TehB is a bacterial tellurite resistance protein, and the sequence used here may represent a single domain of it. Its binding site combined strands, loops and short helices, with exposed nonpolar side chains bordered by charged ones.

Target sequence: MHRVTLPDGLVEGRTTPWFTSDTVPSRLLNDHSTTCWAALRVAAGTVHFTESEGESPRNLVVSAGGDLIIVPHVKHSVSFSDDVEFAITMYVTPGNDTSLDQPAFADD

The starting design was an 82-residue helical minibinder: SNNASQRPYSAYEILEYIMMVIGDISEEFIKELEELIKKGNPYDKELRKKVFEEAIKYAEKQGDKEGAEMLKKMMRREIYGQ

A model of the two together, with the target as the first chain:
């Protein structure tokens, strides 16, 4: 089993607010992708992460205290337990950590 | 949920959330919010509140009731501690 890890040389960029089941934007529930590397971090409950493309799409279940790495331009969707709390941190090259010049998320 | 571990979100992070919630948001409006944020301290409570309020007005004007309600929920959480 092969784990996806962040490339070297990236720094933390923007982090979304912590989401609960009633504040998760609908965009994340539908098939979407990021334009940058990202980490989804779970503080409570459970997140189901499903990639919809690629030769070996991942299907991950992450519980409180865990995280997963999101690969740029790979479409995916999420679902979650009613008690979920999670946030997404974008990882970018140094100097781009506050930039809004590129959208971080893209729809299908 | 340990609120003591969660730092306040800057106005730029709030703009990121707005862009995720309002799917059909114009580039002109995004630039307006960016200019508003650049003029102030991105951690200032009144600036952060203003960014939410402008986005809620935009969503309501576009007929995006779901987006507007989600932004109101998040504003209550981030600004009013609810």
């Amino acid at each position: 089993m092969h784990r996806v890890t962040l490339p070297d040389g990236l720094v933390e960029g923007r982090t979304t607010p912590w989401f609960t089941s009633d504040t998760v934007p609908s965009r994340l529930l539908n098939d979407h992708s990021t334009t940058c590397w990202a980490a989804l971090r779970v503080a409570a409950g459970t997140v189901h992460f499903t990639e919809s493309e690629g030769e070996s799409p991942r299907n991950l279940v992450v519980s409180a205290g865990g995280d997963l790495i999101i690969v740029p331009h790979v479409k995916h969707s999420v679902s979650f337990s009613d008690d979920v709390e999670f946030a997404i941190t974008m990882y970018v090259t140094p100097g781009n950590d506050t930039s809004l010049d590129q959208p971080a998320f893209a729809d299908d | 949920s340990n609120n003591a571990s969660q730092r306040p979100y800057s106005a730029y992070e709030i703009l990121e959330y707005i862009m995720m919630v309002i799917g059909d948001i114009s580039e002109e409006f995004i630039k307006e919010l960016e200019e508003l944020i650049k003029k102030g301290n991105p951690y200032d409570k009144e600036l952060r509140k203003k960014v939410f309020e402008e986005a809620i007005k935009y969503a309501e004007k576009q007929g995006d009731k779901e987006g507007a309600e989600m932004l109101k929920k998040m504003m209550r959480r981030e600004i009013y501690g609810q």

Its first helix lay against target Pro17, Phe19, Pro25 and Met90, while the second reached target Leu100 and the fourth target Thr23. All structures were computed, and every verdict on binding is a prediction from the modeled interface rather than a measurement. Each step altered the baseline, the best binder found up to that point.

The first step was Glu13→Arg, where the helix 1 glutamate only grazed target Thr15 and Pro17. It was predicted to impair binding, and no reliable complex emerged. Repulsion from nearby target Arg14 may have contributed.

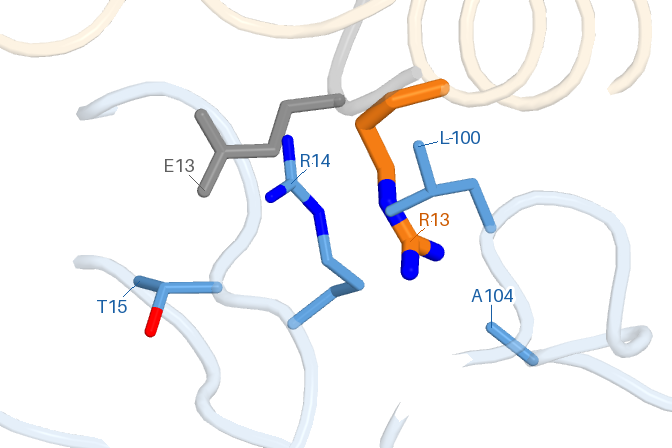
Glu13→Arg near target Arg14 and Thr15, with the old side chain gray, the new one orange and target residues blue. These views use one predicted model apiece and draw its polar contacts as dashes; the text goes by what most predictions agree on, which may be fewer bonds.

Lys73→Leu replaced a helix 4 lysine in marginal contact with target Asp22. The calculation disfavored it and could not place the binder with confidence. Even a loosely held positive charge may have been useful beside that aspartate.

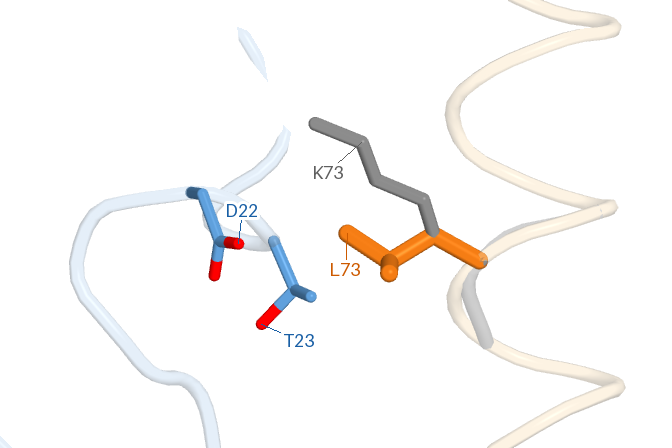
Lys73→Leu, laid onto the earlier pose, with target Asp22 and Thr23.

In helix 2, Glu34→Asn changed a residue that rested against target Leu100. This substitution was predicted to improve binding and entered the baseline. The asparagine hydrogen-bonded to target Asp101 and the Leu100 backbone. Binder Leu15 left Leu100, but binder Glu27 and Ile30 gained contacts along target residues 101 to 103. A neutral amide, able to donate hydrogen bonds, probably suited Asp101 better than a second carboxylate.

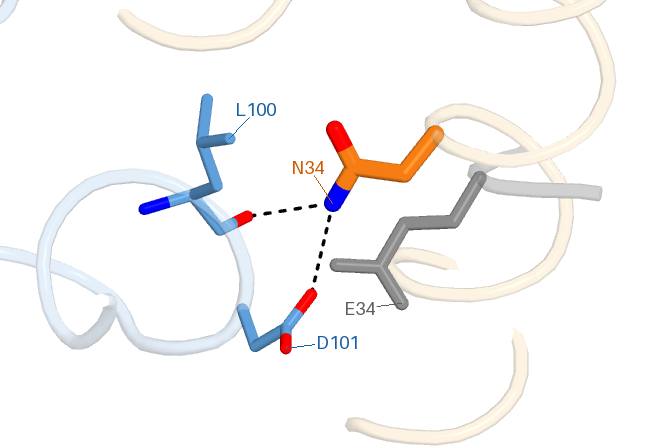
Glu34→Asn with target Leu100 and Asp101.

Met19→Phe altered a helix 1 residue whose backbone hydrogen-bonded to target Arg27. The variant was expected to be a weaker binder. That bond survived and the ring met target Pro103, but binder Glu27 and Asn34 lost their hydrogen bonds to target Gln102 and Asp101, respectively. The rigid ring may have disturbed this polar network.

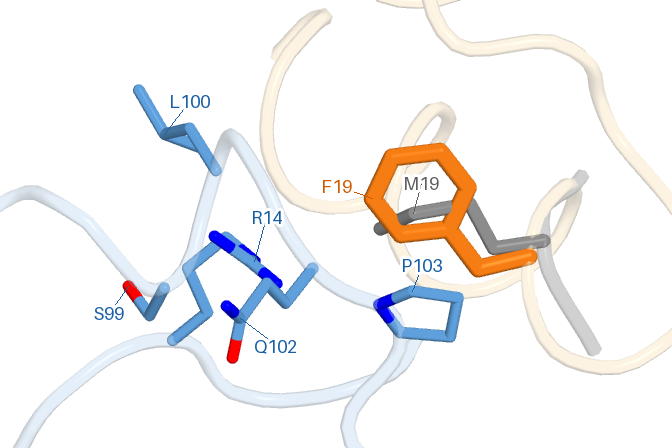
Met19→Phe with target Leu100, Gln102 and Pro103.

Next came Met20→Phe, at a helix 1 methionine nestled among target Thr16, Phe19, Pro25, Leu28 and Phe105. Predicted binding was severely impaired. The ring reached target Ile88 and Met90 but gave up Phe19 and Pro25, and helix 2 lost several contacts. The pocket apparently accommodated a flexible chain better than a flat ring.

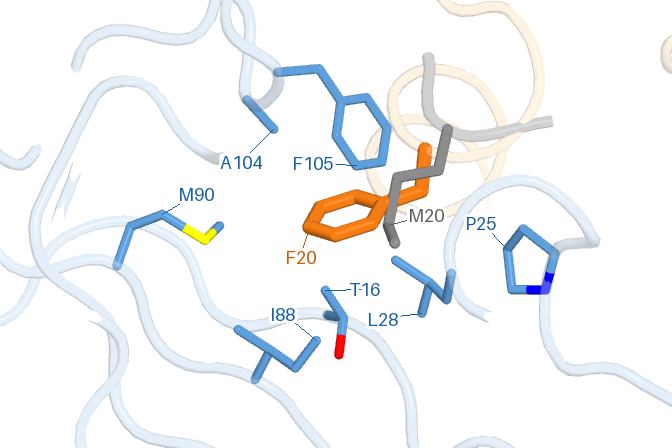
Met20→Phe among target Thr16, Pro25, Leu28, Ile88, Met90 and Phe105.

Met19→Gly + Glu27→Asn changed both the residue bonded through its backbone to target Arg27 and the helix 2 glutamate bonded to target Gln102. The pair was disfavored by the calculation. Glycine kept the backbone bond, but the new asparagine merely brushed target Asp101 and Gln102, and binder Asn34 lost its bond to Asp101. Either a looser helix or a shorter reach could have been responsible.

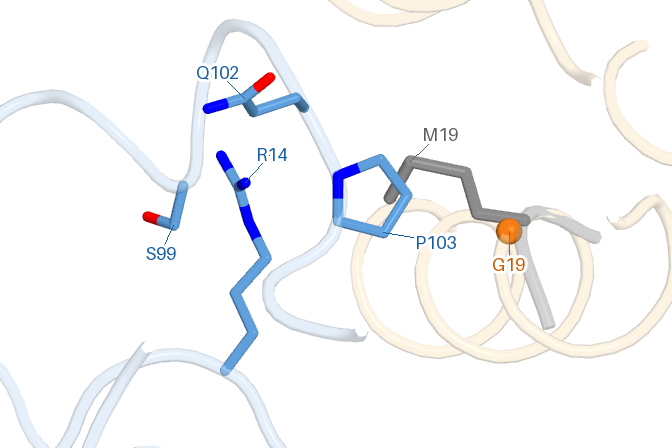
Met19→Gly with target Arg14, Ser99, Gln102 and Pro103.

Glu13→Phe returned to the glutamate at the fringe of target Thr15 and Pro17. A much weaker binder was expected, and the model found no dependable arrangement. Since arginine had also fared poorly, size or the lost negative charge may have mattered more than the sparse contacts suggested.

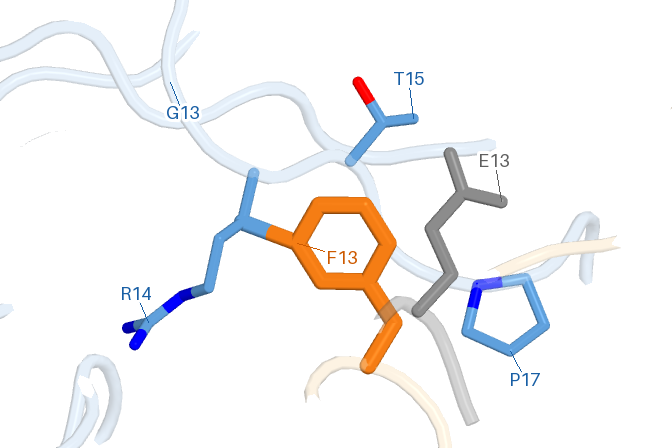
Glu13→Phe with target Arg14, Thr15 and Pro17.

Gly23→Trp fell in the loop after helix 1, where glycine scarcely met target Arg27. The step was predicted to impair binding. Tryptophan only skimmed target Arg27 and Asp107, so it probably restricted the loop while burying little surface in return.

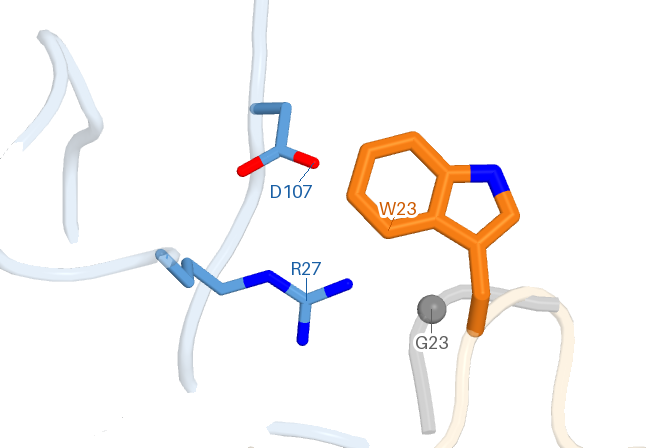
Gly23→Trp with target Arg27 and Asp107.

Arg77→Glu reversed the charge of a helix 4 residue hydrogen-bonded to the backbone of target Trp18. The calculation disfavored the reversal. The glutamate formed a salt bridge with target Arg14, but with the binder docked differently, which suggested that the arginine had helped set the original orientation.

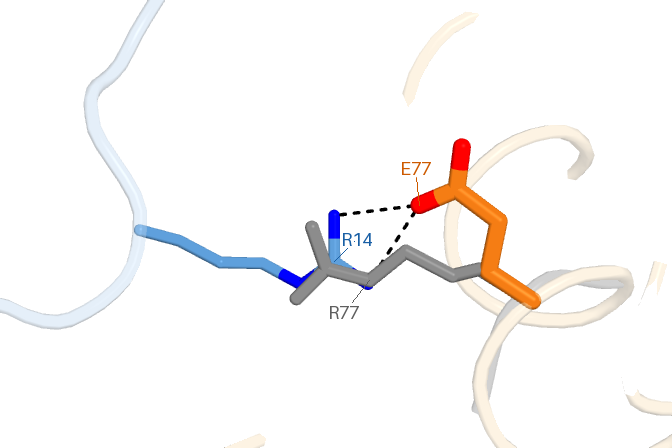
Arg77→Glu with target Arg14, the old binder laid onto the new pose.

Met20→Asp revisited the methionine enclosed by target Thr16, Phe19, Pro25, Leu28 and Phe105. It was strongly disfavored, leaving no trustworthy model of the complex. A short, charged side chain would fill this greasy pocket poorly and be costly to strip of water.

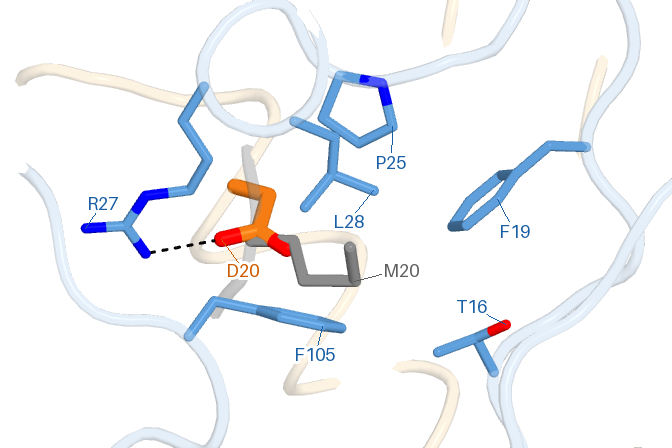
Met20→Asp among target Thr16, Phe19, Pro25, Leu28 and Phe105.

Glu16→Arg replaced a helix 1 glutamate that lay against target Thr16 and Met90 and formed a salt bridge with target Arg14. This was predicted to impair binding greatly, and the docking became uncertain. An attraction to Arg14 had presumably become a repulsion.

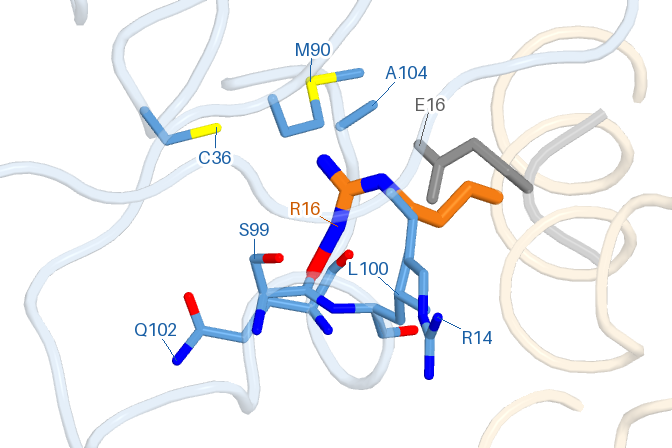
Glu16→Arg with target Arg14, Met90 and Leu100.

Met19→Lys again changed the methionine whose backbone met target Arg27. The result was expected to be a much stronger binder and became the baseline. Lysine hydrogen-bonded to the backbone of target Gln102 and lay along Pro103. Binder Tyr12 gained contact with target Arg14, while binder Met20 traded target Leu28 for Ile88 and Ala104. A flexible chain ending in a hydrogen-bond donor probably engaged this loop in a way that methionine, phenylalanine and glycine could not.

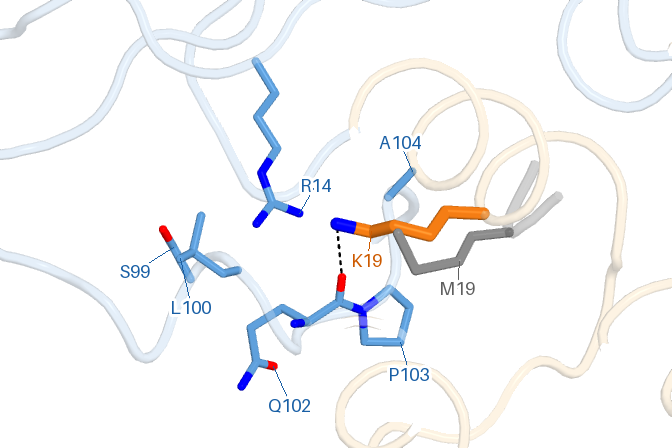
Met19→Lys with target Leu100, Gln102, Pro103 and Ala104.

Tyr17→Asp + Arg77→Asn altered two contact points. The helix 1 tyrosine covered target Pro17, Phe19 and Pro25 and bonded to the Thr23 backbone, while the arginine now hydrogen-bonded to target Thr20 and paired with Asp22. The calculation heavily disfavored the combination and gave no convincing complex. Losing either the aromatic packing or the salt bridge could have been costly, and their shares could not be separated.

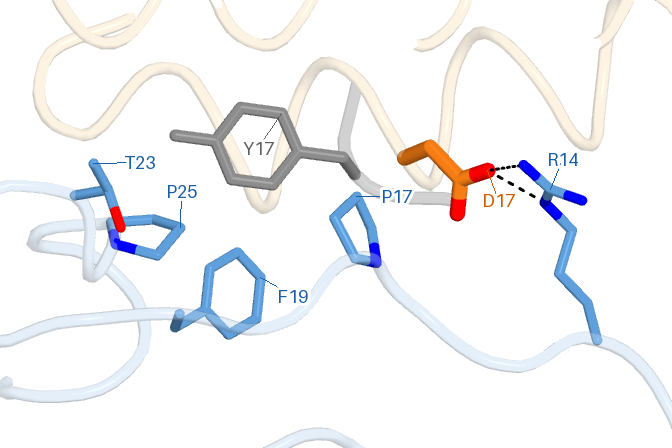
Tyr17→Asp with target Pro17, Phe19, Thr23 and Pro25.

Glu16→Met + Glu27→Arg exchanged the salt-bridge partner of target Arg14 and a glutamate now resting on target Pro103. Predicted binding was essentially unchanged, so the baseline stood. Methionine packed against target Arg14, Thr15, Thr16 and Met90, and the arginine retained the Pro103 contact. Packing may have compensated for the salt bridge, although the two substitutions could also have offset each other.

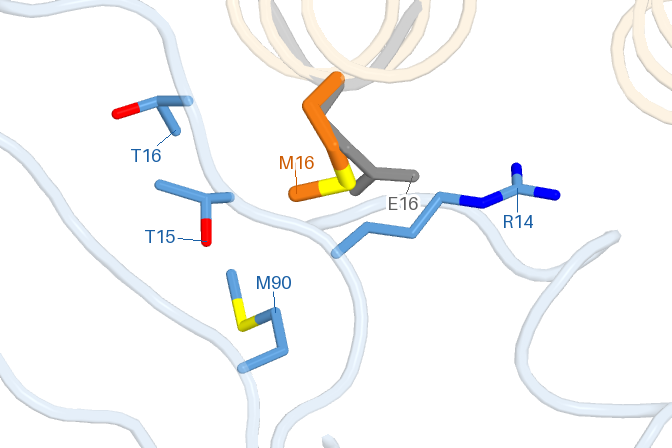
Glu16→Met with target Arg14, Thr15, Thr16 and Met90.

Tyr9→His + Gln62→Lys combined a substitution in the N-terminal loop with one in helix 3. The tyrosine touched target Pro17 and Trp18 and bonded to the Trp18 backbone, whereas the glutamine had no lasting target contact. The pair was favored by the calculation, and both were carried forward. Histidine kept the hydrogen bond and Pro17 contact but no longer packed against Trp18, and lysine stayed clear of the target. These contacts did not explain the gain, and neither substitution could be credited alone.

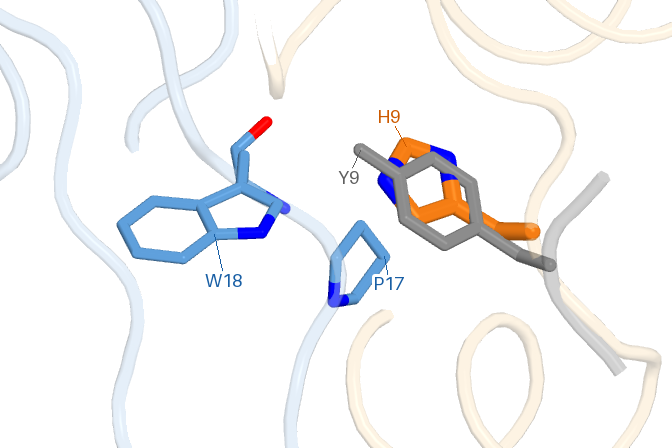
Tyr9→His with target Pro17 and Trp18.

Glu16→Gly removed the side chain that paired with target Arg14 and lay across Thr15, Thr16 and Met90. The variant was expected to be a far weaker binder, and its placement was unreliable. Unlike methionine, glycine offered no packing in place of the salt bridge, and it may also have destabilized the helix.

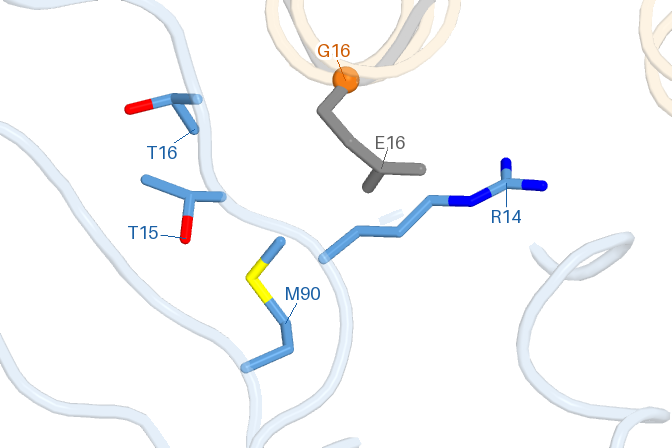
Glu16→Gly, laid onto the earlier pose, with target Arg14, Thr15, Thr16 and Met90.

Asn34→Gln lengthened an amide that by now hydrogen-bonded to target Arg14, Asp101 and the Leu100 backbone. The step was predicted to impair binding sharply. Glutamine preserved the Asp101 and Leu100 bonds and packed against Leu100, but no longer bonded to Arg14. The extra methylene probably misaligned the amide, though the contacts only partly accounted for so large an effect.

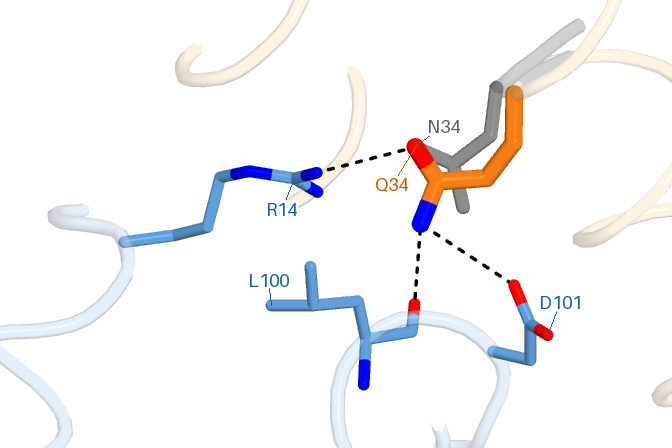
Asn34→Gln with target Arg14, Leu100 and Asp101.

The best design carried Tyr9→His + Met19→Lys + Glu34→Asn + Gln62→Lys. It had a confidently modeled interface and was expected to be a much stronger binder than the starting design.

Final sequence: SNNASQRPHSAYEILEYIKMVIGDISEEFIKELNELIKKGNPYDKELRKKVFEEAIKYAEKKGDKEGAEMLKKMMRREIYGQ

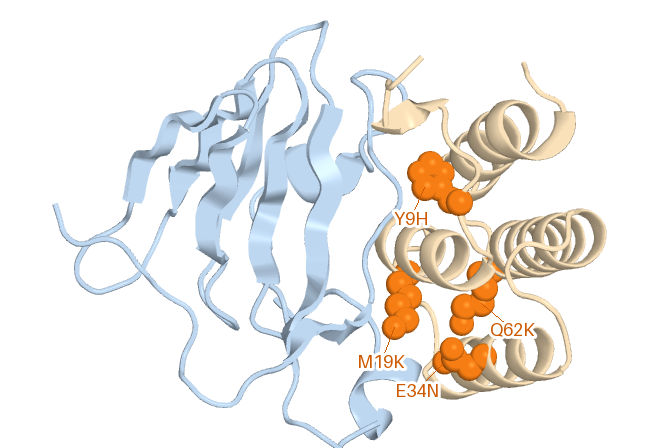
The final complex, with the target pale blue, the binder pale orange and side chains differing from the start as orange spheres.

The predictions favored an interface centered on binder helix 1. Position 20 called for flexible, nonpolar methionine in the pocket by target Pro25 and Phe105, with both phenylalanine and aspartate disfavored. Tyr17 supplied a ring over the target prolines, though it was never changed alone. Position 16 suited glutamate beside target Arg14, or possibly methionine, but neither arginine nor glycine.

Around that core, the calculation preferred well-placed polar groups. Binder Lys19 bonded to the backbone of target Leu100 and Gln102, despite lying near the like charge of Arg14, and position 34 called for asparagine rather than glutamate or glutamine. Binder Lys73 and Arg77 were best kept positive beside target Asp22, while histidine served at position 9, at least alongside Lys62. The changes to avoid were large side chains at lightly engaged positions 13 and 23, an aromatic ring at 19, and charge reversals at 16 and 77.